The target is dTTP/UTP pyrophosphatase from the Bacteroidota/Chlorobiota group.

Target sequence: MLGNLDKYQIILASNSPRRKELMSGLGVDYVVRTLPDVDESYPADLAGAEIPEYISREKADAYRSIMQPGELLITADTIVWLDGKVLGKPEGREGAVEMLRSLSGKSHQVFTGVCLTTTEWQKSFTAASDVEFDVLSEEEIRYYVDKYQPMDKAGAYGVQEWIGYIGVKSISGSFYNIMGLPIQKLYGELKKL

Starting minibinder: DELLLKFKLVDQLFQIVIKHKDKLSPEDLEEFKEFHEKIMKGEATAEEIQQYIIRIQKIIDSQ

Predicted complex (target, then binder):
């Protein structure tokens, strides 16, 4: 379906298991290549979707010096946005519990920035999803944290896990974006190349 | 385009299940989890996903 990409060697610059799974769903050949210690800082005046779009470009720019002609680099960044603030990865078990308390009974946004980069050009885009949580009990929060160990996830949750079945009241936008890669929009952009 | 149809159908399926989770039995939710795993492995066709949506909707409507 994406035969126009046969001219590229596609590189996913992420070790995220979720992004690898989603990328494989596109049915294209790709390799994973990551660099250690890529700076993910961003200017304090950015808000919402601007943040992960900026970070996705910053990640891509770190790779430019090692890219070869014919390579198509895909970088991405995903944030949980609650009450005007980025929720990152929690600090330890209790950090995860506190973060889920803060999301409980509220709506938040998940923004992903994606950057496509070659040696000749660069293009980025964003995707947004809204997520509304039910009020979560202390028992539900601690069960999820203890069993699923979500400390490696922004917002302390994976929507594809138990909490998505019992704790999410509604979603607007793509489920895949909440998982970490807006594959519908990515597919549309790749078709244009 | 079958790939775009599959992505759209998966989003529809998740929205239906999340919205109506109180009308689904534990057995229904376990079956959904197994089917979702099949989808993520690339082992479900768009038609199979459509038929699953229809079946889940019938269960919801019967409540």
């Amino acid at each position: 379906m994406l035969g126009n990409l046969d001219k590229y060697q596609i590189i996913l610059a992420s070790n995220s298991p979720r992004r690898k799974e989603l990328m494989s769903g596109l049915g294209v050949d790709y390799v994973v290549r990551t660099l250690p210690d890529v700076d993910e800082s961003y200017p304090a005046d950015l808000a919402g979707a601007e943040i992960p779009e900026y970070i996705s470009r910053e990640k891509a720019d770190a790779y430019r010096s090692i890219m070869q002609p014919g390579e198509l680099l895909i970088t991405a960044d995903t944030i949980v946005w609650l009450d005007g603030k980025v929720l990152g990865k929690p600090e330890g078990r209790e950090g995860a519990v506190e973060m889920l308390r803060s999301l409980s009974g509220k709506s938040h946004q998940v923004f992903t920035g994606v950057c496509l980069t070659t040696t000749e050009w660069q293009k980025s885009f964003t995707a947004a999803s809204d997520v509304e949580f039910d009020v979560l009990s202390e028992e539900e929060i601690r069960y999820y944290v203890d069993k699923y160990q979500p400390m490696d996830k922004a917002g302390a949750y994976g929507v594809q896990e138990w909490i998505g079945y019992i704790g999410v009241k509604s979603i607007s936008g793509s489920f895949y974006n909440i998982m970490g890669l807006p594959i519908q929009k990515l597919y549309g952009e790749l078709k244009k190349l | 385009d079958e790939l775009l149809l599959k992505f759209k159908l998966v989003d529809q399926l998740f929205q239906i299940v999340i919205k109506h989770k109180d009308k689904l039995s534990p057995e229904d939710l376990e079956e959904f989890k197994e089917f979702h795993e099949k989808i993520m492995k690339g082992e479900a066709t768009a038609e199979e996903i459509q038929q699953y949506i229809i079946r889940i909707q019938k269960i919801i409507d019967s409540q």

All structures and effects on binding here are computed predictions, untested by experiment.

## Design 1: Q63N

The starting binder is the first template, meaning the best design so far. Its last residue, Q63, has no lasting contact with the target. What does the substitution Q63N do to binding?

Result: Predicted binding is about the same, and the template stays. The variant's placement is uncertain, but shortening an amide side chain outside the interface plausibly matters little.

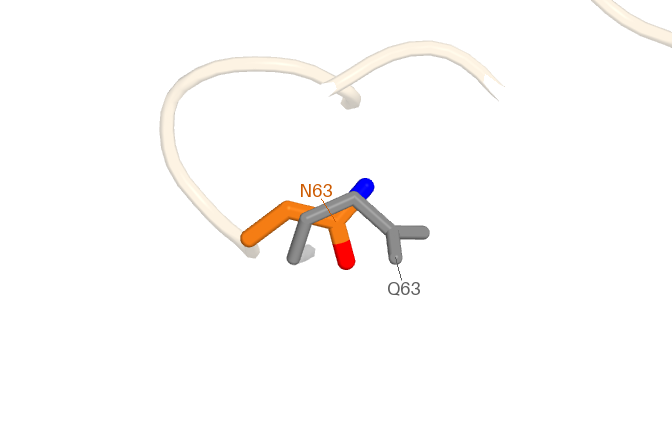
Q63N, with the old side chain gray and the new one orange; target residues, otherwise blue, are too distant to appear. Throughout, dashed lines are the polar contacts of just the one model drawn; the discussion ignores those that don't recur across predictions.

## Design 2: F14L and Q15D

In the binder's first helix, F14 rests against target F175, while Q15 grazes I171 and G173. Are F14L and Q15D favourable together?

Result: No, they are predicted to be unfavourable and are dropped. No reliable binding geometry emerges. Losing aromatic packing may hurt, but so may the added negative charge.

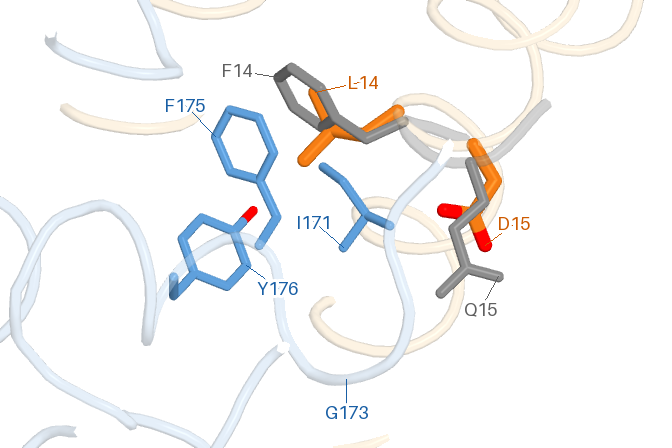
F14L and Q15D beside target I171, G173, F175 and Y176.

## Design 3: K6R

Binder K6, in the first helix, makes no consistent target contact. True or false: does K6R weaken binding?

Result: False; predicted binding barely shifts, and K6 stays. The complex is modelled with little certainty, though exchanging positive side chains at an unengaged position would seem harmless.

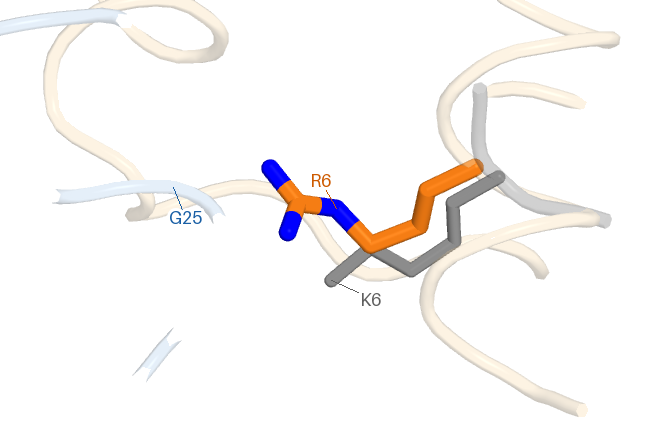
K6R near target G25.

## Design 4: D11S, F14Y and K33I

Binder D11 hydrogen-bonds to target S174, Q184 and the F175 backbone. Binder F14 also meets F175, and K33, in the second helix, brushes target Y165. Are D11S, F14Y and K33I likely to hurt?

Result: Yes, they are predicted to hurt, so the template stands. The new contacts cannot be established. Serine may be too short to replace aspartate's hydrogen bonds, although the other substitutions could contribute.

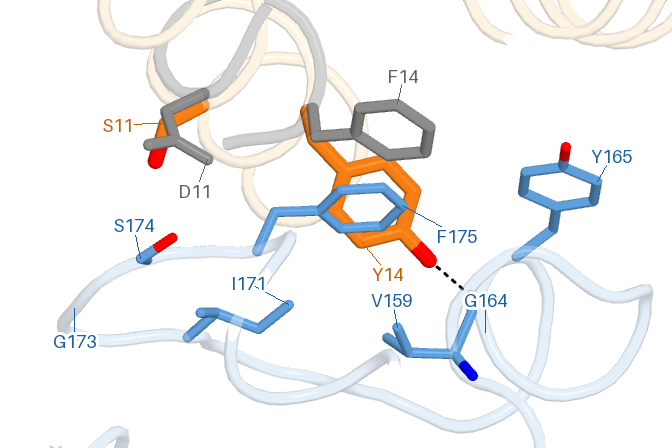
F14Y and D11S with target Y165, I171, S174 and F175.

## Design 5: D1E

At the binder's tip, D1 leans on and hydrogen-bonds to target Y187 and forms a salt bridge with K191. Does binding get worse or better with D1E?

Result: Worse, by prediction, and D1 remains. The variant has no dependable placement. Glutamate keeps the charge, so its extra length may be the problem.

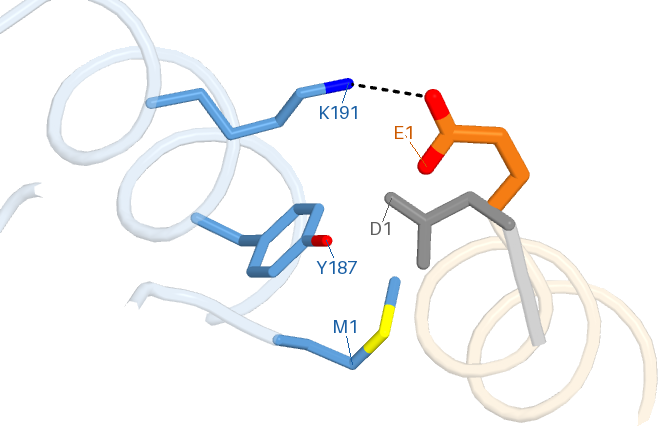
D1E beside target M1, Y187 and K191.

## Design 6: I18V and G42H

Binder I18, in the first helix, lies against target V168, K169, S170 and I171. G42, in a binder loop, has no regular partner. What is the consequence of I18V with G42H?

Result: Predicted binding is greatly enhanced, and this becomes the template. V18 keeps contact with V168 and K169. H42 hydrogen-bonds to the backbone of target E21 and G25 and nestles against S24 and G25. Binder F7 also reaches target Y187, and binder F14 reaches V159 and I171. Histidine may add an anchor while the smaller valine lets the helix settle, but neither is tested alone.

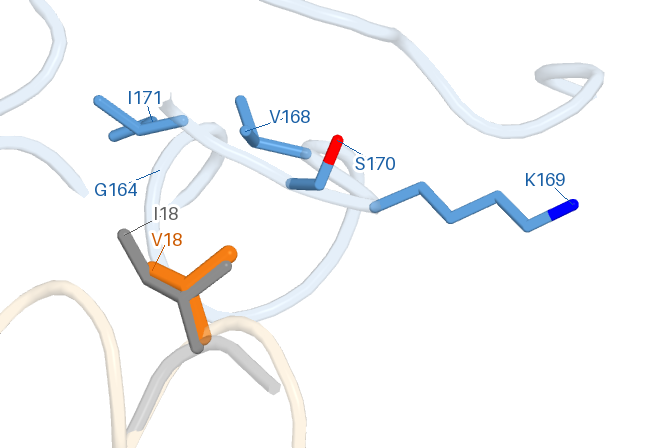
I18V against target V168, K169, S170 and I171.

## Design 7: D11E, K19A and F32K

Binder D11 keeps its hydrogen bonds and now touches target Y176. Binder K19 skims target K169, and F32, in the second helix, rests on target Y165. Is combining D11E, K19A and F32K favourable?

Result: No, it is predicted to be strongly unfavourable and is discarded. E11 bonds to S174 and the F175 backbone but not Q184, A19 has no lasting contact, and K32 touches and hydrogen-bonds to Y165. Binder M40 gains target L22, but F7 loses Y187 and Q15 loses a bond to the G173 backbone. A disturbed polar network or the missing aromatic ring could be responsible.

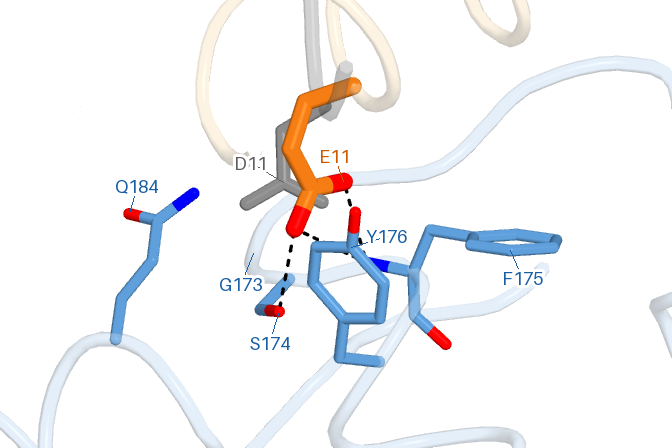
D11E among target S174, F175, Y176 and Q184.

## Design 8: F7Y and D11R

Binder F7 sits among target L26, Y176, I183, Q184 and Y187, one helical turn from D11 and its hydrogen bonds. True or false: do F7Y and D11R weaken binding?

Result: True, predicted binding is far weaker, and neither is kept. With no trustworthy arrangement, the cause is conjecture: tyrosine may bury a hydroxyl in mostly hydrophobic surroundings, while arginine brings bulk and reverses the charge.

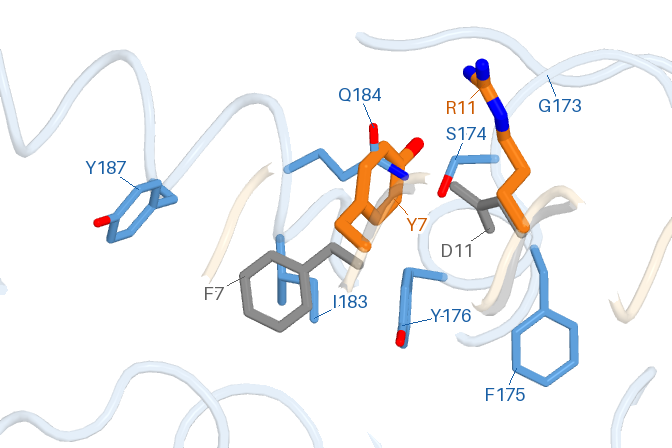
F7Y and D11R laid onto the template's pose, near target S174, Y176, I183, Q184 and Y187.

## Design 9: K8E, V10G and Q15K

Along the binder's first helix, K8 grazes target Q184, V10 contacts Y176, and Q15 hydrogen-bonds to the G173 backbone. Are K8E, V10G and Q15K likely to hurt?

Result: No, they are predicted to help, and all enter the template. E8 still grazes Q184, G10 only brushes F175 and Y176, and binder F7 loses Y187. K15 keeps the backbone bond and adds packing against target I171. Lysine's long hydrocarbon stem may help, but the contacts do not fully explain the gain.

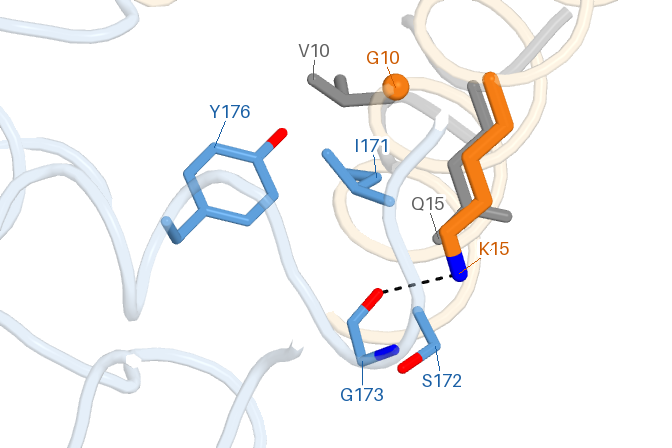
Q15K and V10G with target I171, S172, G173 and Y176.

## Design 10: L3Q and K21A

Early in the first helix, binder L3 touches target L26 and Y187. Farther along, K21 forms a salt bridge with target D134, contacts I166 and hydrogen-bonds to the V168 backbone. Does binding get worse or better with L3Q and K21A?

Result: Much worse in the prediction, so the template holds. The variant cannot be placed reliably. Glutamine probably suits the hydrophobic patch poorly, and alanine cannot supply lysine's polar bonds; either could matter.

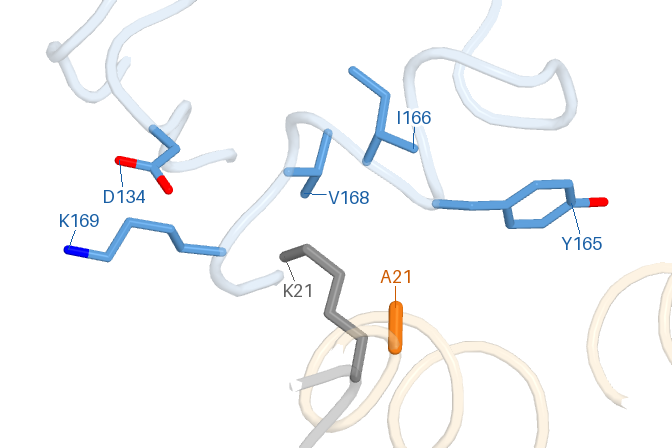
K21A near target D134, I166 and V168.

## Design 11: K21F

Binder K21 still engages target D134, I166 and V168. What does K21F alone do to binding?

Result: Predicted binding is sharply reduced, and K21 stays. F21 lies against target Y165 and I166, but the salt bridge and hydrogen bond disappear. Hydrophobic packing apparently cannot replace them.

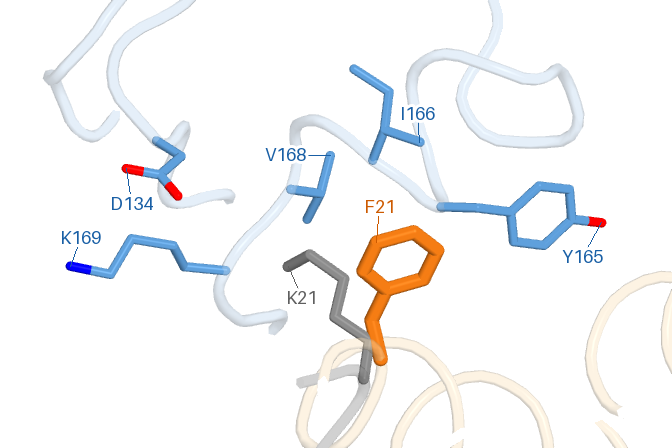
K21F beside target D134, Y165, I166 and V168.

## Design 12: M40L

In the second helix, binder M40 presses against target F175 and M179. Is M40L a favourable change?

Result: Yes, it is predicted to be favourable and joins the template. L40 keeps those partners and adds Y176, although binder F14 loses target V159 and K21 loses I166. The branched, less flexible leucine probably fits this hydrophobic surface more snugly.

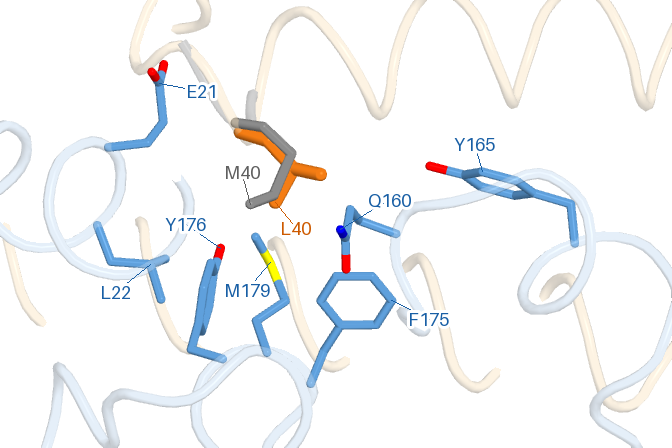
M40L against target F175, Y176 and M179.

## Design 13: E8D

Binder E8 makes only glancing contact with target Q184. True or false: does E8D weaken binding?

Result: False; computed binding hardly moves, and E8 remains. D8 hydrogen-bonds to Q184, but a bond at the interface's edge may gain little over bonding to water.

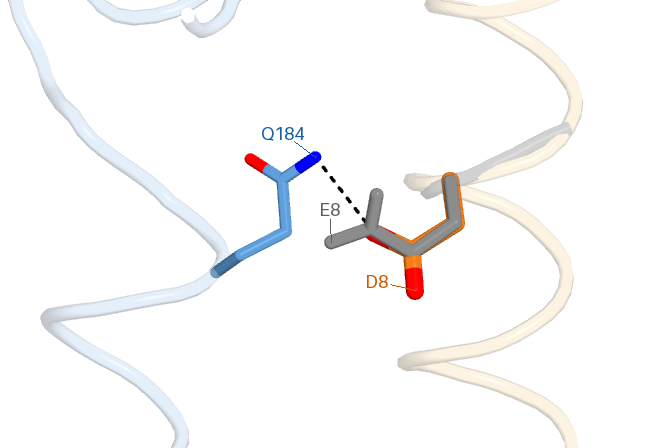
E8D beside target Q184.

## Design 14: D11V and K41F

Binder D11 bonds to target S174, Q184 and the F175 backbone, while K41, in the second helix, lightly touches target E21. Are D11V and K41F likely to hurt?

Result: Yes, they are predicted to hurt badly and are rejected. The bound arrangement is unresolved. Valine's side chain cannot hydrogen-bond, a plausible cause, though K41F may share the blame.

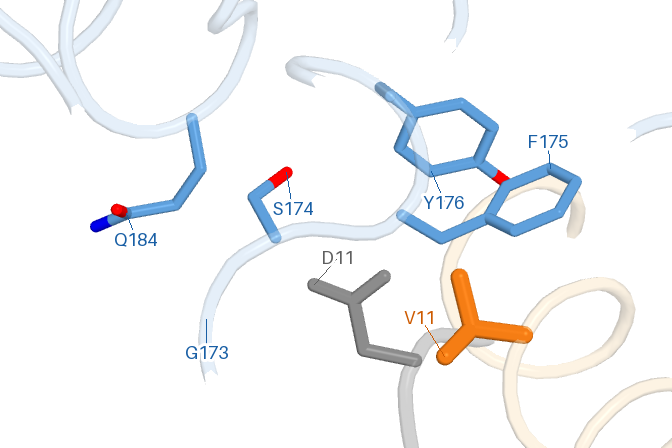
D11V among target S174, F175, Y176 and Q184.

## Design 15: F14L

Binder F14 now nestles among target G164, Y165, I171 and F175. Does binding get worse or better with F14L alone?

Result: Worse, as modelled, so F14 stays. L14 retains only I171 and F175, and binder H36 loses its packing on Y165. Binder V18 gains contact with V168, K169 and S170, apparently without compensating. Leucine probably underfills the ring's space.

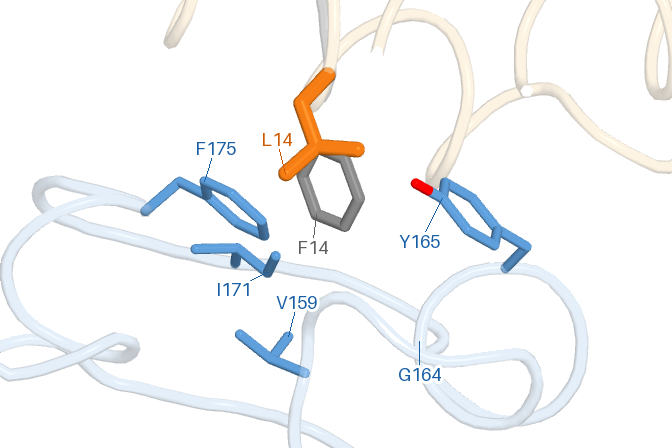
F14L with target G164, Y165, I171 and F175.

## What does this target want from a binder?

The best overall is design 12, which carries K8E, V10G, Q15K, I18V, M40L and G42H. It has a confidently modelled interface and is predicted to bind far better than the start.

Final sequence: DELLLKFELGDQLFKIVVKHKDKLSPEDLEEFKEFHEKILKHEATAEEIQQYIIRIQKIIDSQ

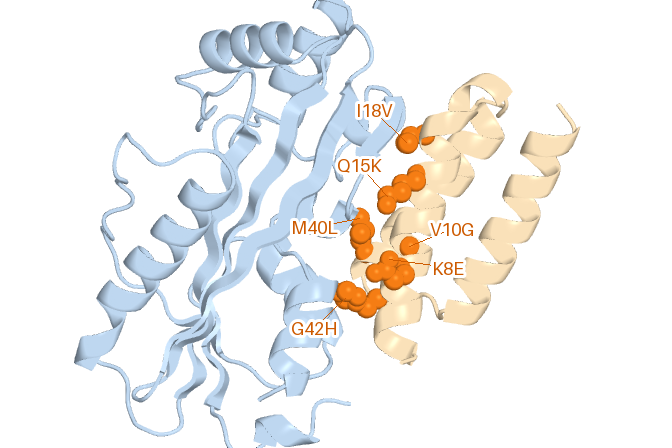
The final complex, with the target pale blue, the binder pale orange and the substituted side chains as orange spheres.

The predictions favour a hydrophobic binder face: L3, L4 and F7 around target L26, I183 and Y187, phenylalanine at 14 between Y165, I171 and F175, and leucine at 40 against F175, Y176 and M179. Binder F32, K33 and H36 gather around target Y165.

They also favour well-placed polar groups: aspartate at 1 for target Y187 and K191, aspartate at 11 for S174, F175 and Q184, and lysine at 21 for D134. Binder K15 and H42 bond to the target backbone, though each arrives alongside other substitutions.

The predictions discourage lengthening D1, shrinking F14 or removing the charge of K21. Every design replacing D11 also fares worse, although none changes it alone. Conservative substitutions at binder positions 6, 8 and 63 make little predicted difference.